# Substitutions in an antibody Fv directed at LpqH

The target was the lipoprotein LpqH from Mycobacterium.

Target sequence: MHSRLVAGAAALWVAGGVAGCSDPATAARPAGALPAGTAEISIGGATQGKTNAVNCSTTASLTAINTGDENSGTTSSIDSADGLAVQFTEIRNVGGFTGSYWADLGPAAEVEMTGGTYLMTGSATGFKADNPSARTTETFSIRVTC

Starting Fv, numbered sequentially along each chain: VH: QVQLQESGPGLVKPSETLSLTCTVSGFSSSSDLRHWVRQAPGKGLEWLGVIYPDGSTNYNTPFTSRLTISVDTSKNQFSLKLSSVTAADTAVYYCARDYRWLIHHWGQGTLVTVSS VL: EIVLTQSPDFQSVTPKEKVTITCRASQSVEDFLHWYQQKPDQSPKLLIKHATYLDSGIPSRFSGSGSGTDFTLTINSLEAEDAATYYCQQDLIQPYTFGQGTKLEIK

Here is the predicted structure of the unmutated complex.
Amino acid sequence: MHSRLVAGAAALWVAGGVAGCSDPATAARPAGALPAGTAEISIGGATQGKTNAVNCSTTASLTAINTGDENSGTTSSIDSADGLAVQFTEIRNVGGFTGSYWADLGPAAEVEMTGGTYLMTGSATGFKADNPSARTTETFSIRVTC
Amino acid sequence: QVQLQESGPGLVKPSETLSLTCTVSGFSSSSDLRHWVRQAPGKGLEWLGVIYPDGSTNYNTPFTSRLTISVDTSKNQFSLKLSSVTAADTAVYYCARDYRWLIHHWGQGTLVTVSS
Amino acid sequence: EIVLTQSPDFQSVTPKEKVTITCRASQSVEDFLHWYQQKPDQSPKLLIKHATYLDSGIPSRFSGSGSGTDFTLTINSLEAEDAATYYCQQDLIQPYTFGQGTKLEIK
Repeated sequence: MHSRLVAGAAALWVAGGVAGCSDPATAARPAGALPAGTAEISIGGATQGKTNAVNCSTTASLTAINTGDENSGTTSSIDSADGLAVQFTEIRNVGGFTGSYWADLGPAAEVEMTGGTYLMTGSATGFKADNPSARTTETFSIRVTC
Repeated sequence: QVQLQESGPGLVKPSETLSLTCTVSGFSSSSDLRHWVRQAPGKGLEWLGVIYPDGSTNYNTPFTSRLTISVDTSKNQFSLKLSSVTAADTAVYYCARDYRWLIHHWGQGTLVTVSS
Repeated sequence: EIVLTQSPDFQSVTPKEKVTITCRASQSVEDFLHWYQQKPDQSPKLLIKHATYLDSGIPSRFSGSGSGTDFTLTINSLEAEDAATYYCQQDLIQPYTFGQGTKLEIK
């Protein structure tokens, strides 16, 4: 019979009321979009997982974005006055890396926003916890939705 | 508006310990690296060592047995102790801190003379 | 340890002239080479970061070039207030080191 034959097409889908099935009142997110108040960070191409520790504030054209905490996290400043631009990103002991990116040093970081999610990518200079006496440069990717 | 200021005795006897404190005022991040640098009269700059936010240190090779750098976060201060001093340790001593991972903010410097 | 050797040790120059100071590293420091200015009885002041980037508030007559082992500081039209000692400094790997300094005087 159909109640089990839709290959276990449970009562959910057969009810036709798809609006309440799994994620009610929520449109599908664009690829790479994150729920509000979440962030995902990669250092040197290695993901460091997701976090709900996100704090954002906007004053005029500047948006400050903090992820994590004072011991392990990131702080970024994005200027929207003439398109999106990253002014700086500080990385504090994420994946064992501590360092920063600054817009007036080296190649500009990139930032774009899709579906309310910022994606910042660039390179930061700093040090690794297991070899702090030597400077290193790491790529970073910070995806965050305020 | 970040300011660093060295304090401590300007005269130290040979074989004793040179002790200086750097007080940081104004906005400052506890994650910044903190350094000591010295300059013998008429000579160039010599990096002595660094202290990391976690309290770990790295010292320039000639000083590894005599140098101690420490931090007092509650007073926003960090310190230098150099034991068994000789006349060769006479110098202007600077404290400094990183900004954007470069030594950027310097104290005014304090002359320490090692003399009998 | 990475030794930084500056040239010249001393130069007496006329205002408005171009001044070139070199710094050679005993091994590659990549772009982790910075320039400081020290006027008499003052602490060092950061001029140029990462070989080529002027620090905030530094006049555009100052410029830096180079990477790896060979670096140059240029003052394109010398002003009287530029009389000072100039140091290169590397922070690629500790111990951090400074060049021996280049003293500029104004004639």

All structures and binding effects described here were computed, and experiments would be needed to confirm them.

## The CDR3 loops and CDR-L2

The first mutant changed heavy-chain Leu102 to Trp, at a CDR-H3 position with no consistent target contact. Predicted binding was about the same as for the starting design, which remained the reference. The tryptophan rested against target Leu105 and heavy-chain Trp101 gained a hydrogen bond to the backbone of target Thr125, but light-chain Ile93 lost its packing against target Ala134. These changes may have offset one another.

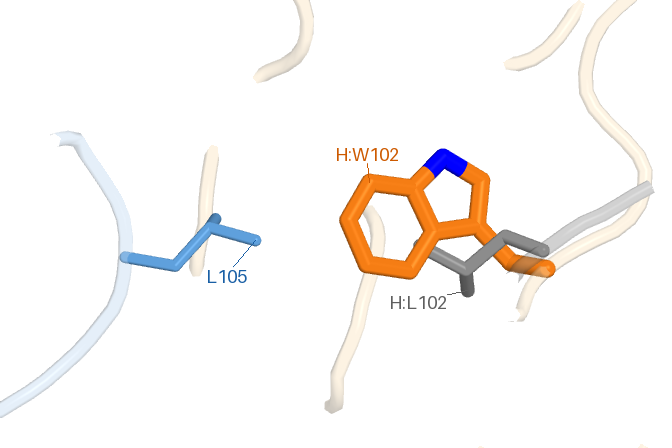
Heavy-chain Leu102 to Trp beside target Leu105, with the old side chain in gray, the new one in orange and the target in blue. These views use one predicted model apiece and draw its polar contacts as dashes; the discussion ignores those that don't recur across predictions.

In CDR-L3, light-chain Gln94 to Asp replaced a residue that lay against target Ser133 and shared a backbone-to-backbone hydrogen bond with it. The modelled interaction became much weaker. The mutant could not be placed reliably on the target, so its contacts were unknown; the shorter side chain or its charge may have been responsible.

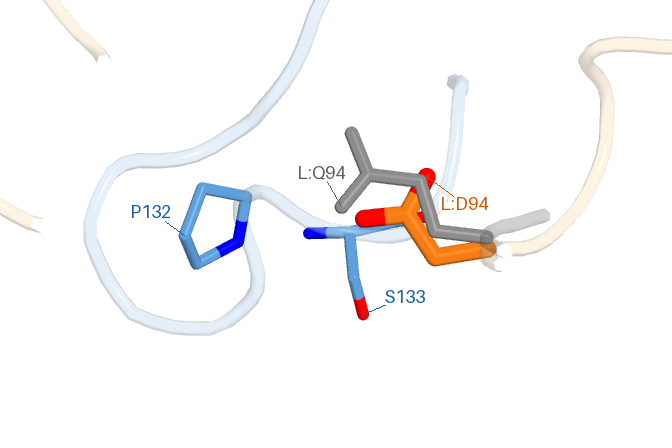
Light-chain Gln94 to Asp, overlaid on the reference pose near target Pro132 and Ser133.

Heavy-chain Arg100 to Tyr altered a CDR-H3 residue that packed against target Trp102 and formed a salt bridge with target Asp104. The calculation strongly disfavored it. No dependable binding geometry emerged, but a rigid ring was plausibly a poor substitute for a flexible chain whose polar tip reached the aspartate.

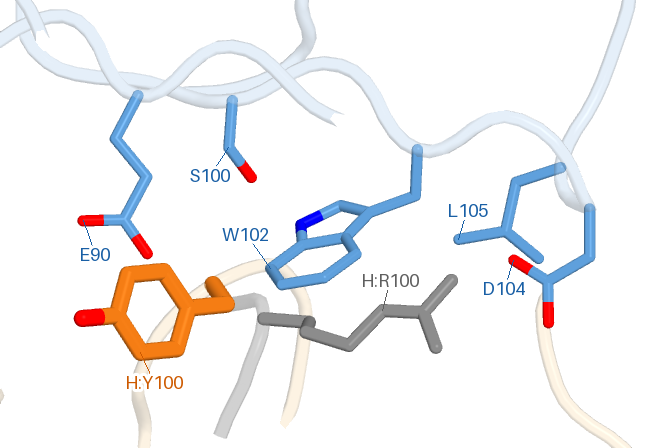
Heavy-chain Arg100 to Tyr, overlaid on the reference pose near target Trp102, Asp104 and Leu105.

Light-chain Tyr53 to Asn was combined with light-chain Tyr96 to Asn. The first tyrosine, in CDR-L2, covered target Leu105 and Gly106 and hydrogen-bonded to the glycine backbone; the second, in CDR-L3, hydrogen-bonded to target Arg135. Predicted affinity was essentially unchanged, and the reference was kept. Light-chain Asn53 only grazed target Leu105, light-chain Asn96 had no lasting contact, and light-chain Ile93 no longer packed against target Ala134. The contacts did not explain why these losses were tolerated.

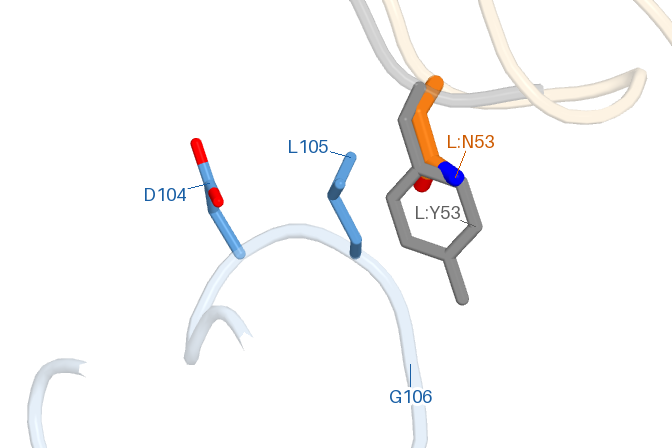
Light-chain Tyr53 to Asn beside target Asp104, Leu105 and Gly106.

## The heavy chain near target Trp102 and Asp104

Heavy-chain Arg100 to His again replaced the arginine that met target Trp102 and Asp104. The result was a large predicted loss. The model gave no trustworthy arrangement of the complex, though histidine, a short and mostly neutral ring, probably could not reproduce the arginine's reach.

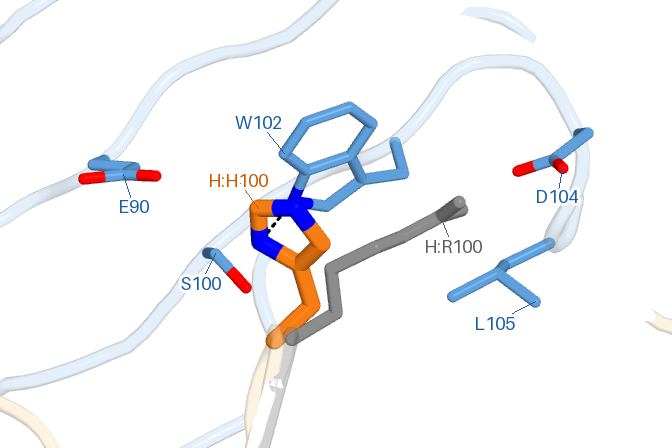
Heavy-chain Arg100 to His near target Trp102, Asp104 and Leu105.

The next mutant paired heavy-chain Arg100 to Glu with light-chain Gln94 to Asp, changing the partner of target Trp102 and Asp104 along with that of target Ser133. Predicted binding was much weaker. The Fv's position on the target was uncertain. Glutamate may have been repelled by target Asp104, but the light-chain substitution had caused a large predicted loss alone, so the glutamate's share could not be judged.

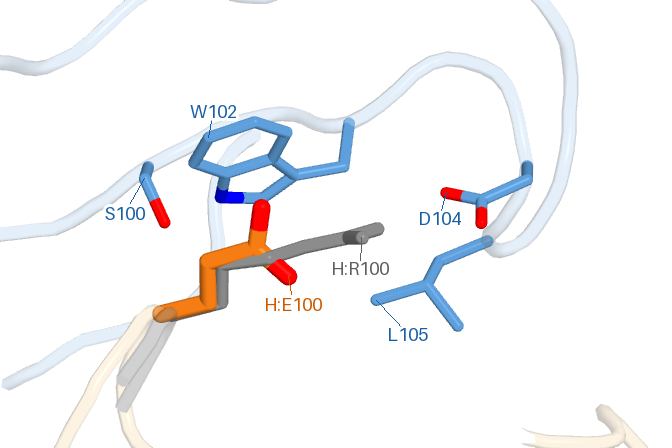
Heavy-chain Arg100 to Glu, overlaid on the reference pose near target Trp102, Asp104 and Leu105.

Heavy-chain Ser31 to Ile was made together with heavy-chain Arg100 to Gln. The serine, in CDR-H1, had no regular target contact, whereas the arginine engaged target Trp102 and Asp104. The pair produced a large predicted gain and became the reference.

The Fv shifted, and the isoleucine packed against the target strand residues Glu90, Arg92 and Thr98. The glutamine hydrogen-bonded to target His2 and Asp104 while lying against target Trp102 and Leu105. Heavy-chain Tyr99 also reached target Trp102, and light-chain Tyr53 lost its hydrogen bond to target Gly106. Added packing with a preserved polar link to the aspartate probably helped, although this mutant did not separate the two substitutions.

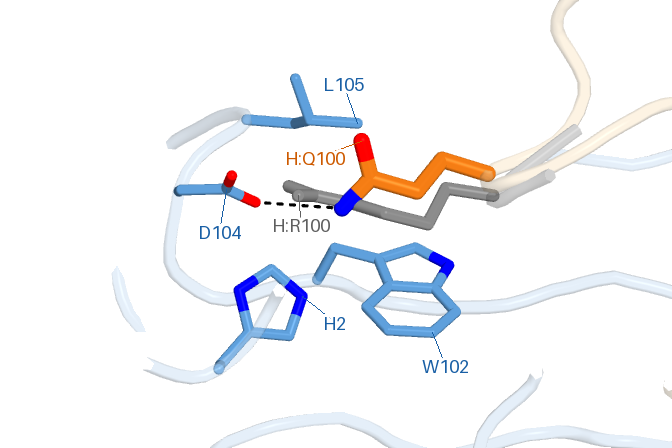
Heavy-chain Arg100 to Gln near target His2, Trp102, Asp104 and Leu105, with the earlier Fv overlaid on the new pose.

Heavy-chain Gln100 to Met replaced the side chain that hydrogen-bonded to target His2 and Asp104. This substitution was expected to reduce affinity sharply. Methionine still packed against target Trp102, Asp104 and Leu105 but made neither hydrogen bond, suggesting that filling the space was insufficient without a polar tip.

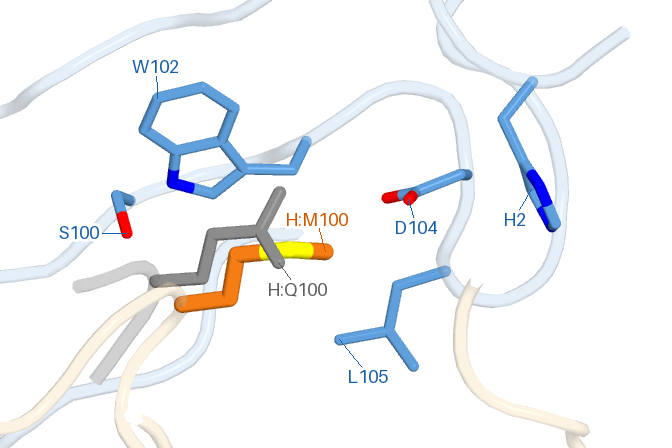
Heavy-chain Gln100 to Met among target His2, Trp102, Asp104 and Leu105.

## The CDR1 loops and the target loop bearing Ser133 and Arg135

Heavy-chain Ser29 to Gly was combined with light-chain Phe32 to Val. In the reference, the CDR-H1 serine hydrogen-bonded to target Glu90, and the CDR-L1 phenylalanine lay against target Thr125 and Arg135. The modelled interaction weakened greatly. Glycine held no stable contact, valine only brushed target Arg135, and heavy-chain Trp101 lost its packing against that arginine. The missing hydrogen bond, the reduced cover over the arginine, or both could have been responsible.

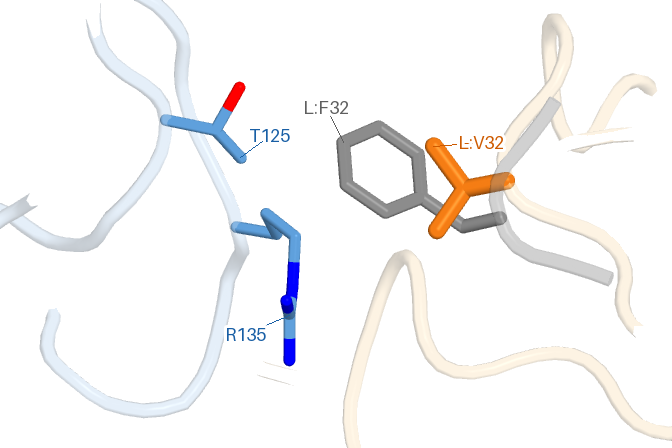
Light-chain Phe32 to Val beside target Thr125 and Arg135.

Light-chain Gln94 to Asn shortened the amide side chain next to target Ser133 by one methylene group. It was strongly disfavored by the calculation. Both the backbone hydrogen bond and the packing persisted, so the contacts offered no explanation. Because aspartate and asparagine both fared poorly, length may have mattered here even when charge was unchanged.

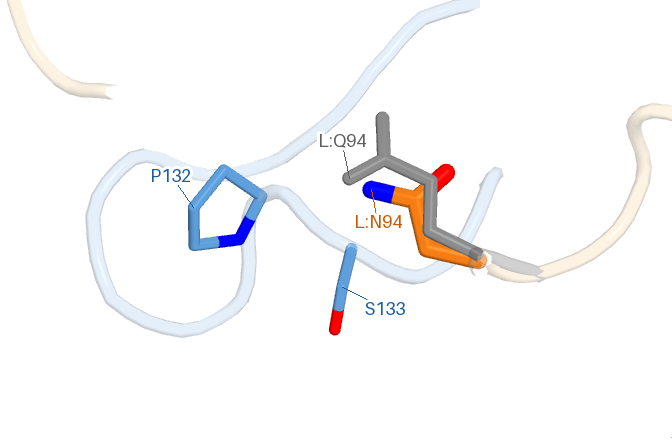
Light-chain Gln94 to Asn beside target Pro132 and Ser133.

Heavy-chain Asp98 to Thr changed a CDR-H3 residue that had formed a salt bridge with target Arg135 in the starting design but made only marginal contact with it in the reference. Predicted binding was stronger, and this mutant became the reference. Threonine had no persistent target contact, so no new interaction accounted for the gain. Removing a poorly paired charge may have lowered the cost of excluding water from the interface.

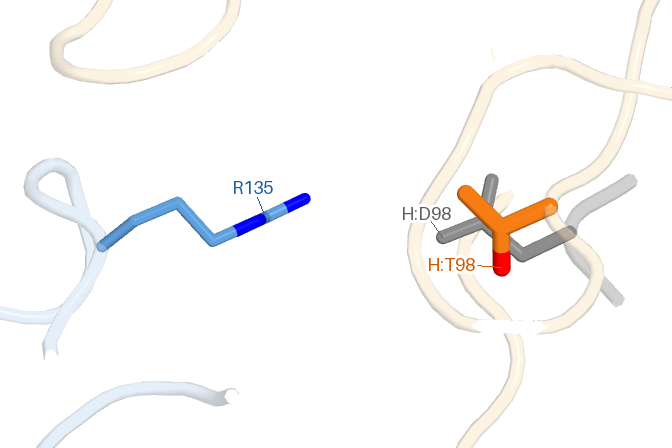
Heavy-chain Asp98 to Thr near target Arg135.

## Partners of target Asp104 and Arg135

Heavy-chain Gln100 to Arg restored the starting residue where glutamine packed against target Trp102 and Leu105 and hydrogen-bonded to target Asp104. A predicted loss followed. Arginine kept the packing and formed a salt bridge with the aspartate, but light-chain Lys49 lost its own bridge to that residue, and light-chain Tyr53 lost its packing against target Gly106. The two positive side chains may have competed for one carboxylate, which neutral glutamine could share with the lysine.

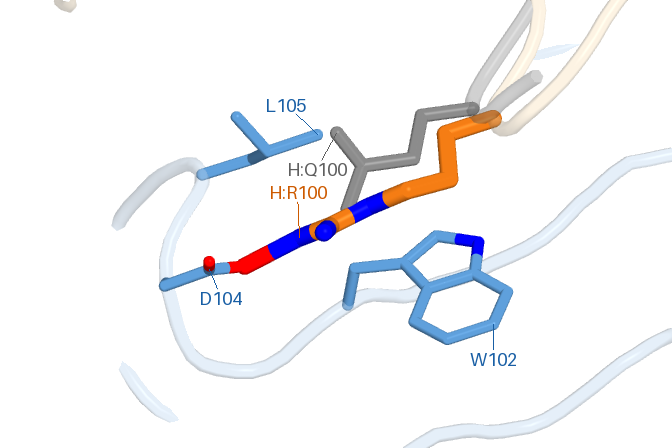
Heavy-chain Gln100 to Arg beside target Trp102, Asp104 and Leu105.

Heavy-chain Gln100 to Leu put a branched hydrocarbon in place of the same partner of target Trp102, Asp104 and Leu105. Predicted affinity fell steeply. Leucine retained only the tryptophan contact. Heavy-chain Tyr99, light-chain Lys49 and light-chain Tyr53 also lost their interactions with target Trp102, Asp104 and Gly106, respectively. As with methionine, the result pointed to a need for a hydrogen-bond donor here.

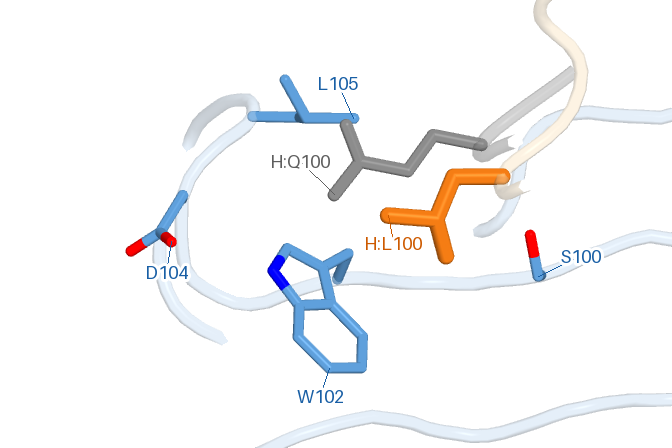
Heavy-chain Gln100 to Leu near target Trp102, Asp104 and Leu105.

In CDR-L3, light-chain Asp91 to Trp replaced another original salt-bridge partner of target Arg135 that touched it only lightly in the reference. The modelled interaction became far weaker. The new ring did pack against the arginine, and heavy-chain Trp101 gained packing against target Thr125. These additions probably could not compensate for crowding or for the loss of a negative charge near the arginine.

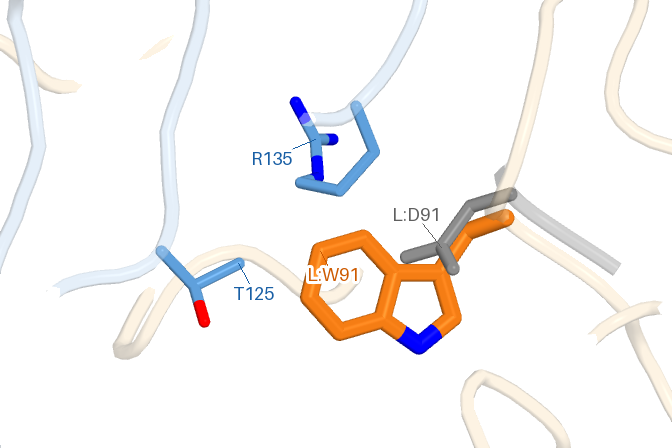
Light-chain Asp91 to Trp beside target Thr125 and Arg135.

Light-chain Lys49 to Asp was paired with light-chain Tyr96 to Thr. The framework lysine formed a salt bridge with target Asp104 and rested against target Leu105, while the tyrosine hydrogen-bonded to target Arg135. The combination gave a large predicted loss.

The new aspartate only skimmed target Leu105, and the threonine had no sustained contact. Heavy-chain Gln100 lost its hydrogen bond to target Asp104 and light-chain Tyr53 its packing against target Leu105 and Gly106, although heavy-chain Trp101 gained packing against target Thr125. Repulsion between the aspartates seemed the likelier cause, since an earlier double mutant had tolerated losing light-chain Tyr96, but neither substitution was tested alone.

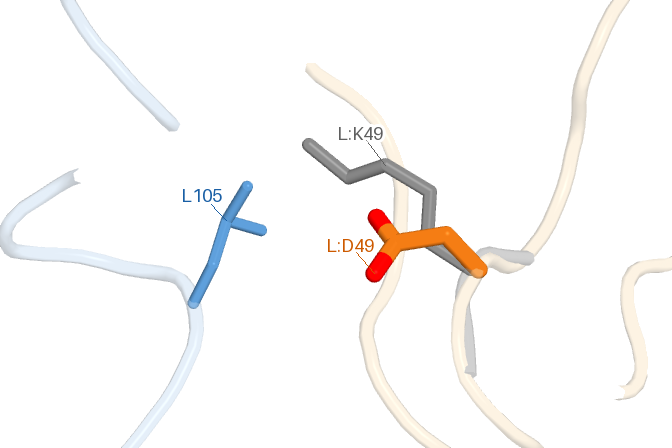
Light-chain Lys49 to Asp near target Leu105, with the earlier Fv overlaid on the new pose.

## The surface around target Phe127 and Ser133

Heavy-chain Trp101 to Leu changed a CDR-H3 residue that packed against target Thr98, Gly99, Gly126, Phe127 and Arg135. It also hydrogen-bonded to target Ser100, to the backbone of target Thr125 and, through its own backbone, to target Arg135. The substitution was expected to enhance affinity greatly, and the mutant became the reference.

Leucine kept only the packing against target Gly99 and the backbone hydrogen bond to target Arg135. Heavy-chain Leu33 now met target Phe127, while light-chain Ile93 lost its packing against target Ala134. The contacts alone did not explain the gain; the smaller side chain may have let the surfaces settle together with less strain.

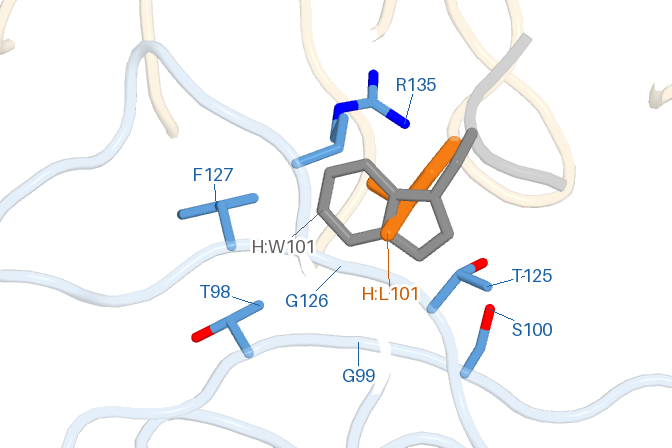
Heavy-chain Trp101 to Leu among target Gly99, Ser100, Thr125, Phe127 and Arg135.

Heavy-chain Asn58 to Phe, in CDR-H2, was combined with light-chain Ile93 to Val, in CDR-L3. Both original residues made glancing contact with target Ser133, and the isoleucine also with target Ala134. Predicted binding stayed about level, and neither substitution was retained. Phenylalanine packed against the serine, while valine kept the same faint contacts. An aromatic ring may have had little to gain from a small polar loop residue.

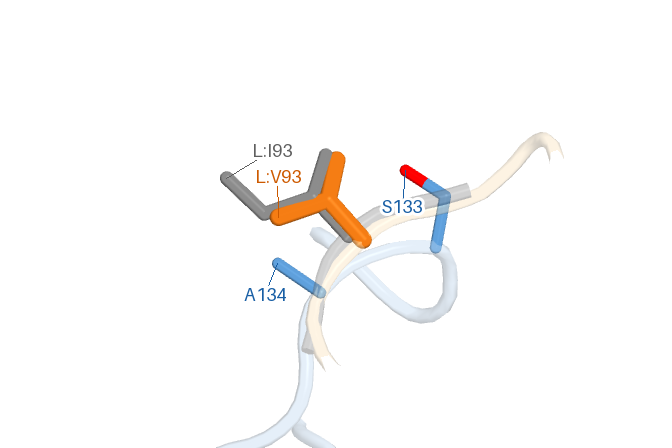
Light-chain Ile93 to Val beside target Ser133 and Ala134.

## The interface as a whole

The best design carried four heavy-chain substitutions: Ser31 to Ile, Asp98 to Thr, Arg100 to Gln and Trp101 to Leu. Its light chain was unchanged. Predicted binding was much stronger than for the starting Fv, and the interface was modelled with confidence.

Final Fv: VH: QVQLQESGPGLVKPSETLSLTCTVSGFSSSIDLRHWVRQAPGKGLEWLGVIYPDGSTNYNTPFTSRLTISVDTSKNQFSLKLSSVTAADTAVYYCARTYQLLIHHWGQGTLVTVSS VL: EIVLTQSPDFQSVTPKEKVTITCRASQSVEDFLHWYQQKPDQSPKLLIKHATYLDSGIPSRFSGSGSGTDFTLTINSLEAEDAATYYCQQDLIQPYTFGQGTKLEIK

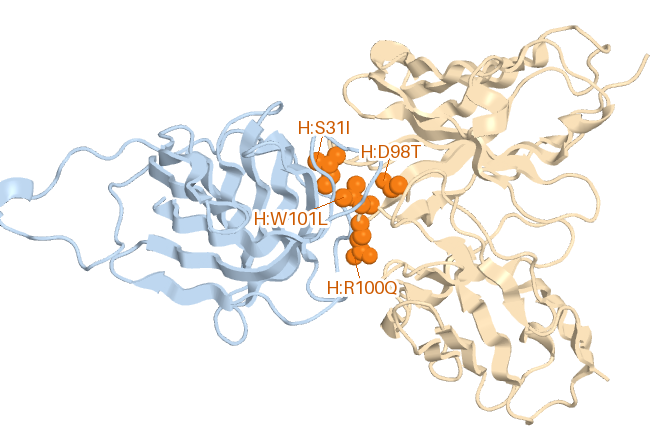
The final complex, with the target in pale blue, the Fv in pale orange and the side chains that differ from the start as orange spheres.

Around target Trp102, Asp104 and Leu105, the predictions favored a flexible, neutral hydrogen-bond donor at heavy-chain position 100, accompanied by positively charged light-chain Lys49. Glutamine was preferred to arginine, and the rings and nonpolar side chains tried there were strongly disfavored. Nearby, the calculations preferred leucine to tryptophan at heavy-chain position 101 and threonine to aspartate at heavy-chain position 98. Heavy-chain Ile31 added nonpolar packing against the target strands, although its contribution was never isolated.

Along the target loop bearing Ser133 and Arg135, the predictions favored keeping the full length of light-chain Gln94 and the small acidic side chain of light-chain Asp91, which formed a salt bridge with the arginine in the final model. They also supported retaining aromatic light-chain Phe32 and polar heavy-chain Ser29, tested only as a pair. They argued against a bulky ring at light-chain position 91 and, less directly, against negative charge near target Asp104. Overall, they favored side chains of fitting size and polarity over those that merely added contacts.